# Recognizing a strand edge and a mixed-charge surface on an Embleya primase/polymerase protein

The site on this target, a DNA primase/polymerase bifunctional N-terminal domain-containing protein from Embleya, mixes several kinds of chemistry. Exposed backbone offers hydrogen bonds, while aromatic and aliphatic side chains lie among charges of both signs. A binder must cover the nonpolar surface and also compensate polar groups for the water they lose.

Target sequence: MEDEQVTEWFAQVGTSPGVGGIVSQLHGPAVRVVSVGPLFDVVVVATDLGQEACSLLKAANDLGPVVGTELGRLSFLIAPRGRDRWTELVADSGLSAVAQARYLSAGTYLWLPTPVPPPAPWKPMAWWVEHPRMVDGAVRLTDGAHLCAAIGVAVHTLAASALPGSG

Starting minibinder, 87 residues: MDEEDIKELSKALKKILGAKSVKAKVLSRDRLEGLERLEEVLERKEPPIIFKAPSGHVYVAKRVEEGLYIAVNANTATIYALEVEKE

Predicted structure:
């Protein structure tokens, strides 16, 4: 069950009147859709790299919320307005696996798990891999630079695990 | 329930676009296909049409070509084609 303060924090960006010319509420029994950009940006990472990055960031006490879906990708909620820095870090990394991560910013939307499980017959379409937590009046977010570095380490770790005799 | 929702979405779209008609057709009820389409629609920089239907379900729609919208029911992952005929 989600902390009510977290729910209220996400509600700030949970509705955007006039999108596409149709005013609507973004909430339903099994659905929460939020605007990306105002309070956080998002990086989408393939599950195997994302899970390793989660482990690294969690061990360092640097992990913010992470959303999973059945599509085999993880969405990291990160500090907003970091696209230019992300682009530089990806270029500097020289790693194609890091370049394949998708950066989402203002003008896009993210599907979030609902605050409570949806009632039957609806199935949850998204779930928290890492739950959001309130720290100092805001949801604590992953730092984009830390995430880029963690993905880079994860690429190396997974490649090393695939070598003969690595065990 | 989807039928009533789609009637209302079609009516709203017809009004906003100034269209002669909007006709709906189910393209897919496959969950993974629907989720992939929903992800695509939400991640693009162009604003989608987001519609909360009388059932409480949320539909996310985007124009894919002249006269054709794709809508996804974000609650059930059902994909619809919405064919728009101009005046």
């Amino acid at each position: 069950m989600e902390d009510e303060q977290v729910t209220e924090w996400f509600a700030q960006v949970g509705t955007s009147p006039g999108v596409g010319g149709i005013v609507s509420q973004l909430h339903g029994p099994a659905v929460r859709v939020v605007s990306v950009g105002p309070l956080f940006d998002v990086v989408v990472v393939a599950t195997d790299l994302g899970q390793e990055a989660c482990s690294l960031l969690k061990a360092a006490n640097d992990l913010g919320p992470v959303v999973g879906t059945e599509l085999g990708r993880l969405s990291f909620l990160i500090a907003p307005r970091g696209r230019d820095r992300w682009t530089e870090l990806v270029a500097d990394s020289g790693l194609s696996a890091v370049a394949q991560a998708r950066y989402l910013s203002a003008g896009t939307y993210l599907w979030l798990p609902t605050p409570v499980p949806p009632p039957a017959p609806w199935k949850p379409m998204a779930w928290w891999v890492e739950h959001p937590r309130m720290v100092d009046g805001a949801v604590r977010l992953t730092d984009g630079a830390h995430l880029c570095a963690a993905i880079g380490v994860a690429v190396h770790t997974l490649a090393a695990s695939a070598l003969p005799g690595s065990g | 329930m989807d039928e009533e929702d789609i009637k209302e979405l079609s009516k709203a779209l017809k009004k906003i676009l100034g269209a002669k008609s909007v006709k709906a057709k189910v393209l897919s009820r496959d969950r993974l296909e629907g989720l992939e389409r929903l992800e695509e629609v939400l991640e693009r920089k162009e604003p989608p049409i987001i519609f909360k239907a009388p059932s409480g379900h949320v539909y996310v729609a985007k124009r894919v070509e002249e006269g054709l919208y794709i809508a996804v029911n974000a609650n059930t992952a059902t994909i619809y084609a919405l064919e728009v005929e101009k005046e």

All structures and outcomes here are computed from models of the interface, and none is measured. Each mutant is made from the best design so far, called the reference, and compared with it. Replacements carry forward only when a mutant becomes the reference. Target residues are labeled as such, and all others belong to the binder.

## P47R and A77R

Together, P47R and A77R are computed to be unfavorable. In a loop, position 47 exchanges a glancing contact with target G20 for one with target Y109. On strand 5, R77 gains a salt bridge to target E70 and rests on target M125, but R31 stops packing against that glutamate. The two arginines may compete for one partner.

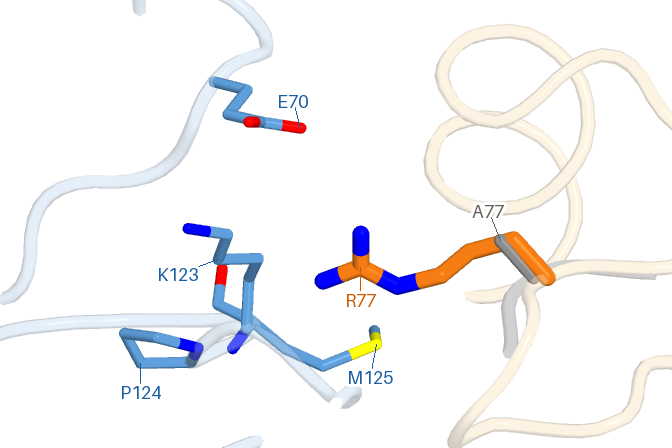
A77R near target E70 and M125, with the old side chain gray, the new one orange and target residues blue. The close-ups each come from a single predicted structure, whose polar contacts are dashed; the text counts only contacts that most of the models share.

## E36D and K52H

The mutant carrying E36D and K52H is computed to be strongly unfavorable. In the reference, E36 on helix 2 lies against target L71, and K52 on strand 2 against target Q25. Both replacements shorten the side chain's reach, but the mutant cannot be placed reliably on the target, so its contacts offer no explanation.

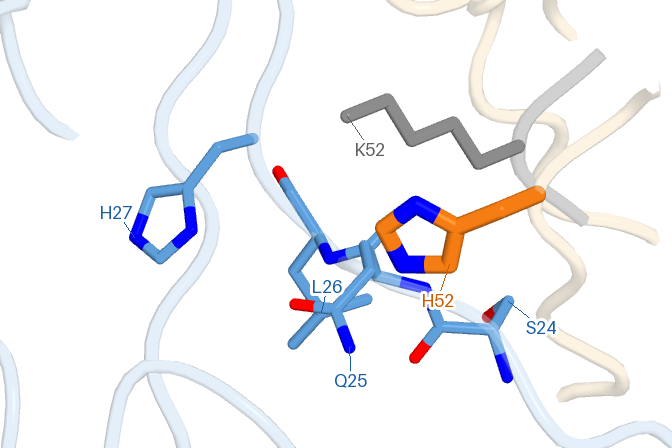
K52H, superimposed on the reference pose, beside target S24, Q25, L26 and H27.

## E43Q and I49M

E43Q with I49M is computed to be about neutral. On helix 2, glutamine turns a salt bridge with target R102 into a hydrogen bond and stays against target L104. On strand 2, methionine gives up the isoleucine's contact with target I22. A neutral polar group seems adequate at position 43.

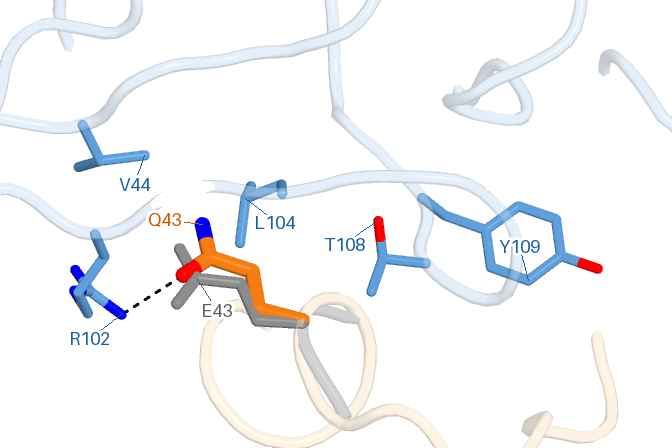
E43Q with target R102 and L104.

## K52R and T76Y

Combining K52R and T76Y makes little computed difference. R52 only brushes target S24, Q25, L26 and G28, whereas lysine packs against target Q25. In a loop, Y76 reaches target W122, which threonine does not. The gain and loss may cancel, or both may be minor.

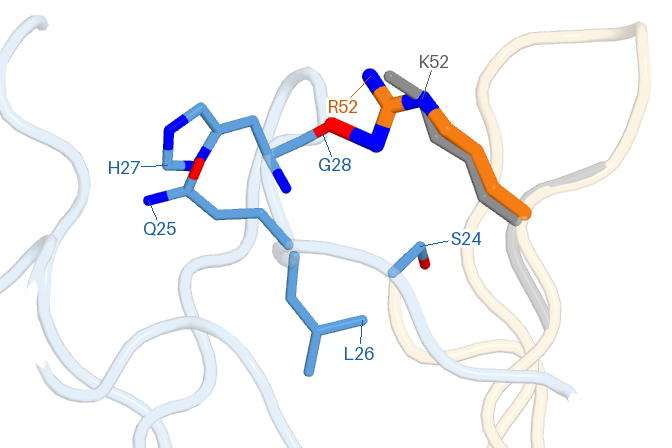
K52R alongside the target segment from S24 to G28.

## L32R, E43Q, P48V and K52S

The set L32R, E43Q, P48V and K52S is computed to be favorable, and this mutant becomes the reference. On helix 2, where leucine leans on target E70, R32 hydrogen-bonds to that residue's backbone and lies against target L71. Q43 again hydrogen-bonds to target R102, and S52 trades packing on target Q25 for light contacts nearby.

On strand 2, V48 stays against target Y109 but switches its backbone partner from target G20 to target I22. I50 also gains a backbone bond to target I22 and packing on target Y109. Unlike proline, valine has a backbone NH and suits an extended strand, so better strand pairing is a plausible cause, although no replacement is isolated.

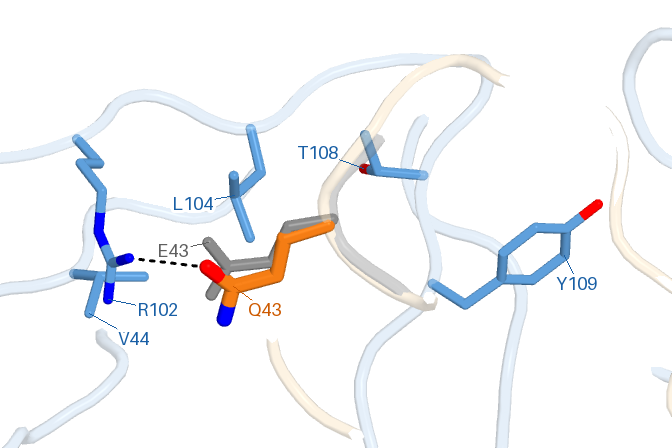
E43Q amid target R102, L104 and Y109.

## K45R and I50L

With K45R and I50L, the computed result is essentially unchanged. In the loop after helix 2, R45 keeps the hydrogen bond to the backbone of target A106 and remains near the like charge of target R83, but loses the bond to target S105. L50 exchanges the isoleucine's backbone bonds and packing partners for contact with target V23 and V33, and L42 leaves target W111. The new packing may offset these losses.

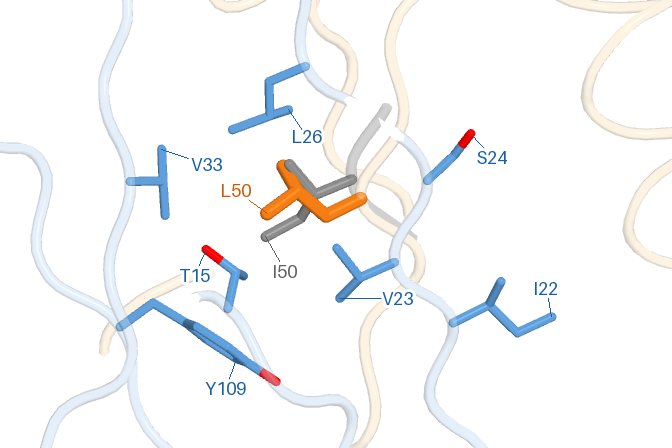
I50L among target I22, V23, S24, V33 and Y109.

## L35V, L42I, K45Y and N75H

As a group, L35V, L42I, K45Y and N75H are computed to be unfavorable. On helix 2, V35 no longer reaches target W111, while I42 keeps the leucine's contacts. Y45 replaces the like-charge approach to target R83 with a hydrogen bond, and loop residue H75 stays on target W122. Elsewhere, E39 loses its salt bridge to target R102, and I50 leaves target L26. Placing β-branched residues in the helix may cost more than the new contacts return.

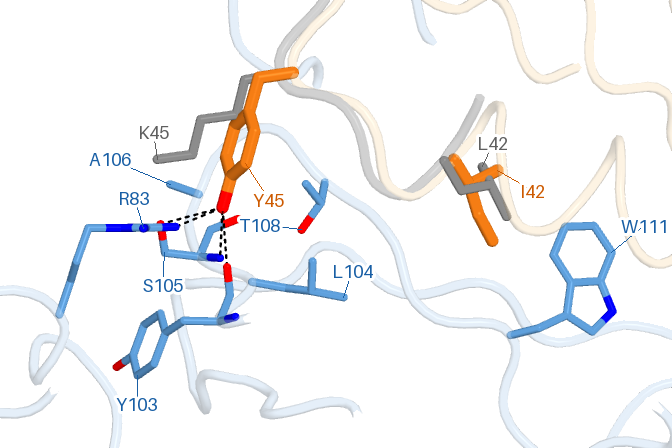
K45Y and L42I with target R83, Y103, S105 and W111.

## E39Q and K45L

The pair E39Q and K45L is computed to be unfavorable. On helix 2, Q39 still touches target L71 but cannot form the glutamate's salt bridges with target R73 and R102. L45 still covers target G107 and T108 but drops the hydrogen bonds to target S105 and A106. Removing a positive charge near target R83 apparently does not repay these polar losses.

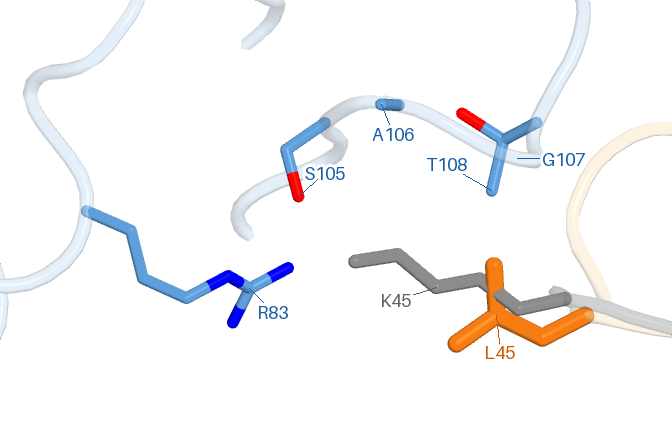
K45L beside target R83 and the target loop from S105 to T108.

## L35F and N75Y

Introducing L35F and N75Y is computed to be unfavorable. Although larger than leucine, F35 loses contact with target W111. Y75 remains on target W122 and moves from target P29 to target V31. Once more, E39 loses its bridge to target R102 and I50 its contact with target L26, suggesting that the rigid rings disturb the fit beyond their own sites.

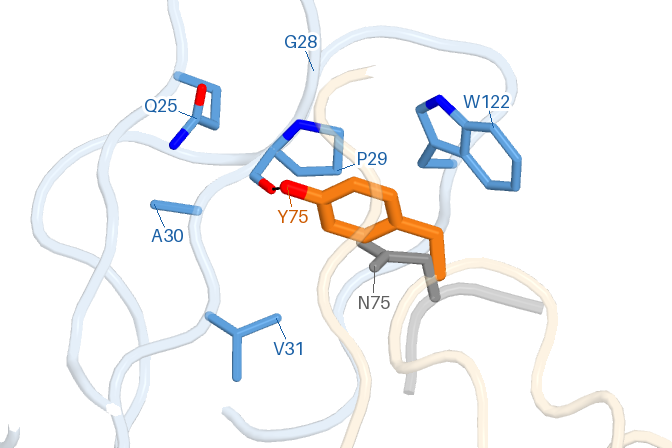
N75Y near target P29, V31 and W122.

## R31P and K45D

For R31P with K45D, the computed effect is strongly unfavorable. On helix 2, R31 forms a salt bridge with target E70 and lies along target K123, whereas proline makes no lasting contact and may distort the helix. D45 loses the lysine's hydrogen bonds and keeps only packing on target G107, with no salt bridge to target R83 despite their opposite charges. L35 also leaves target E70, and the bridge from E39 to target R102 breaks.

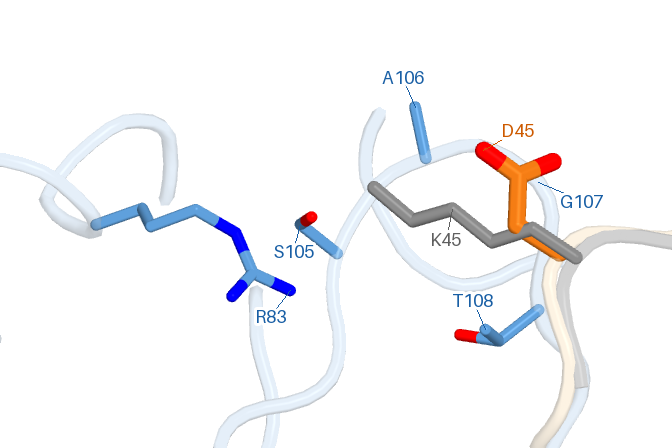
K45D with target R83, S105, A106 and G107.

## R32Q and S52N

R32Q and S52N are jointly computed to be unfavorable. Glutamine loses the arginine's hydrogen bond to the backbone of target E70 and only skims target L71. N52 settles against target S24, while the backbone bond from V48 to target I22 gives way to one from F51, and N75 leaves target W122. Either the looser helix contact or the altered strand pairing could be responsible.

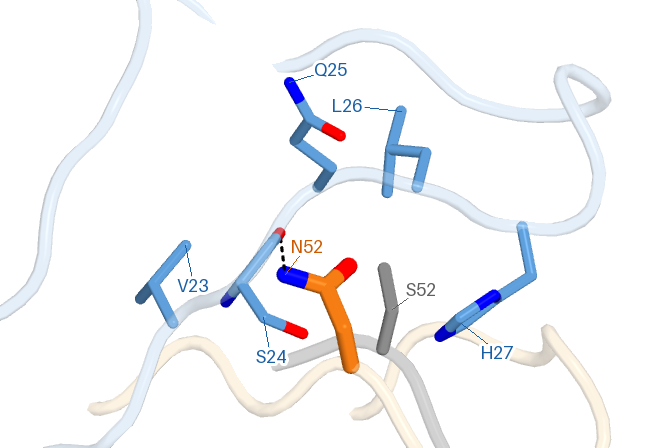
S52N alongside target S24, Q25, L26 and H27.

## L35M and H57F

The mutant carrying L35M and H57F is computed to be favorable and becomes the reference. M35 touches the same residues as leucine: target E70, L71, W111 and M125. On strand 3, F57 lacks the histidine's steady contact with target W122. The binder shifts, bringing I50 against target T15 and breaking the backbone bonds from V48 and I50 to target I22. Flexible methionine may fit its patch more easily, but the contacts do not explain the gain.

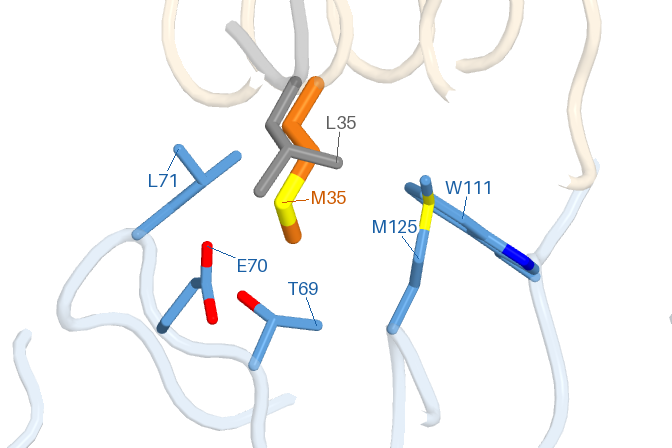
L35M among target E70, L71, W111 and M125.

## M35I and L42I

Together, M35I and L42I are computed to be strongly unfavorable. Both positions keep their partners and I42 adds target L110, yet the binder moves and I50 leaves target T15. Isoleucine branches next to the backbone, which may suit this helix poorly. That reading also fits the earlier mutant containing L35V and L42I, though neither separates the two positions.

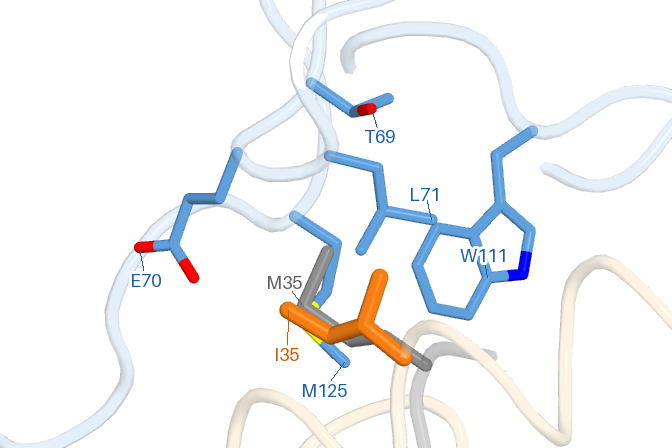
M35I with target E70, L71, W111 and M125.

## I50A and P54V

I50A with P54V is computed to be strongly unfavorable. A50 gives up packing on target T15 and Y109 and, in a shifted pose, touches target I22 and pairs with the backbone of target V23. Loop position 54 has no steady contact before or after. Lost nonpolar bulk at position 50 is a likely cause, although removing proline may also alter the loop.

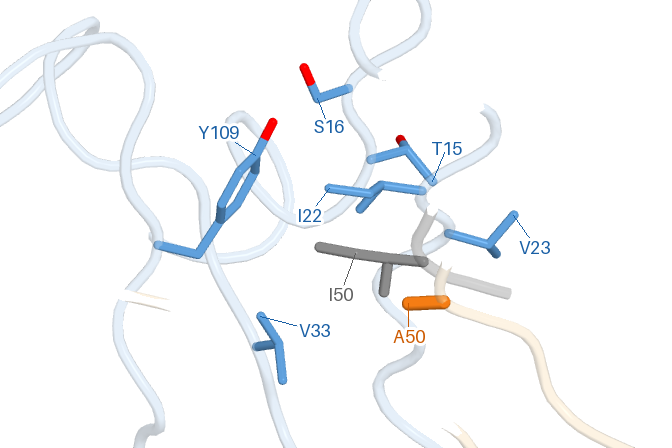
I50A among target T15, I22, V23 and Y109.

## A74G and K86P

Combining the loop replacements A74G and K86P is computed to be favorable, and both pass into the reference. G74 gives up the alanine's contact with target V31 and grazes target W111 and M125, while neither residue at position 86 engages the target. As the binder resettles, I50 leaves target T15, I16 on helix 1 meets target I22, P47 returns to target G20, and V48 regains its backbone bond to target I22. Removing a methyl group may permit this seating, but an indirect effect of proline cannot be excluded.

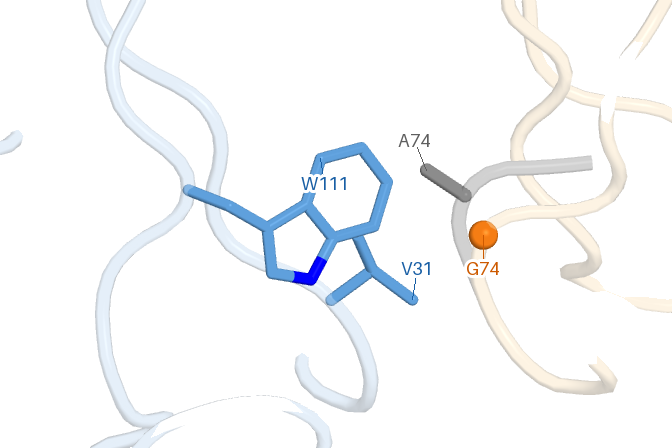
A74G near target V31 and W111.

## R32E and I50V

The computed effect of R32E with I50V is unfavorable. Glutamate cannot donate the arginine's hydrogen bond to the backbone of target E70, and it brings negative charge toward that acidic residue. V50 touches target V33 but loses backbone pairing with target I22 and S24 and packing on target L26 and Y109. V48 and I49 also lose contacts with target I22, so both helix and strand appear less well seated.

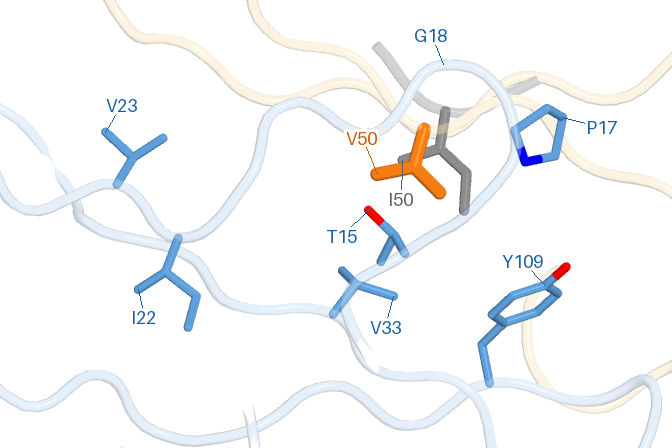
I50V with target I22, V23, V33 and Y109.

## R31K, R32Y, R44Q and G74W

The set R31K, R32Y, R44Q and G74W is computed to be strongly unfavorable. No dependable pose emerges, so the cause is uncertain. The replacements remove both arginines that engage target E70, alter a loop residue that only brushes target G107 and T108, and put a bulky ring where glycine approaches target W111.

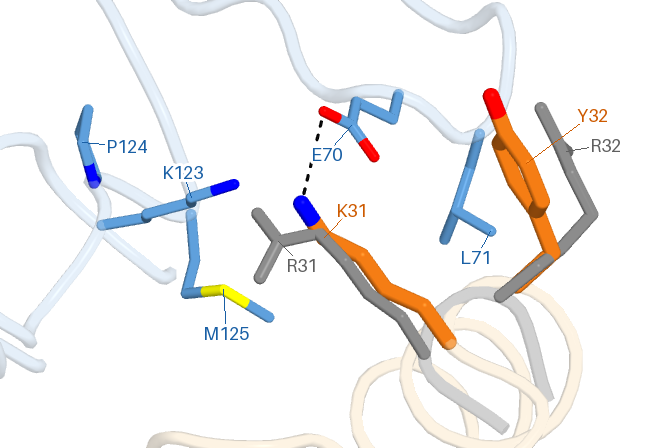
R31K and R32Y with target E70, L71, K123 and P124.

## What the target asks of a binder

The best design is the reference established by A74G and K86P, which also carries L32R, L35M, E43Q, P48V, K52S and H57F. It is computed to be far more favorable than the start, and its interface is predicted with confidence.

Final sequence: MDEEDIKELSKALKKILGAKSVKAKVLSRDRREGMERLEEVLQRKEPVIIFSAPSGFVYVAKRVEEGLYIAVNGNTATIYALEVEPE

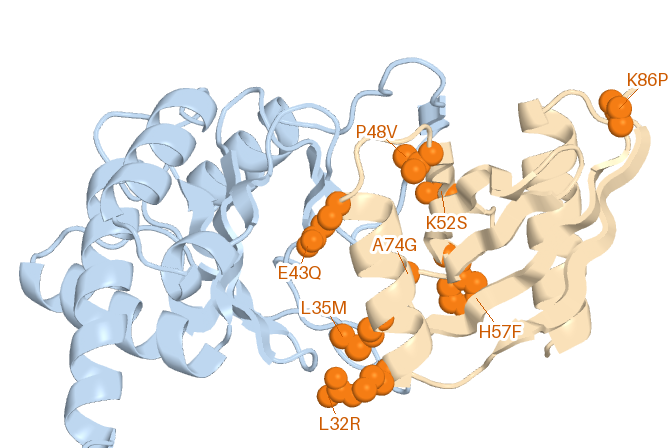
The final complex, with the target pale blue, the binder pale orange and side chains that differ from the start as orange spheres.

Because the replacements come in groups, preferences at single positions are inferences. On helix 2, the predictions favor arginines at 31 and 32 to engage target E70, an acid at 39 facing target R73, and glutamine or glutamate at 43 beside target R102. They favor nonpolar side chains without β-branching at 35 and 42: methionine against target L71 and M125, and leucine against target Y109 and W111. At 45, lysine or arginine hydrogen-bonds to the target's loop despite the nearby positive charge.

On strand 2, the predictions favor valine at 48 and isoleucine at 50, pairing with the target's backbone and covering target Y109. Leucine appears tolerable at 50, and serine at 52 can hydrogen-bond to the backbone of target Q25 and H27. F57 and N75 rest on target W122 in the final model, with a small residue preferred at 74. The predictions disfavor mutants that shrink position 50, put β-branched residues at 35 and 42, or give up the charged side chains at 31, 32, 39 and 45.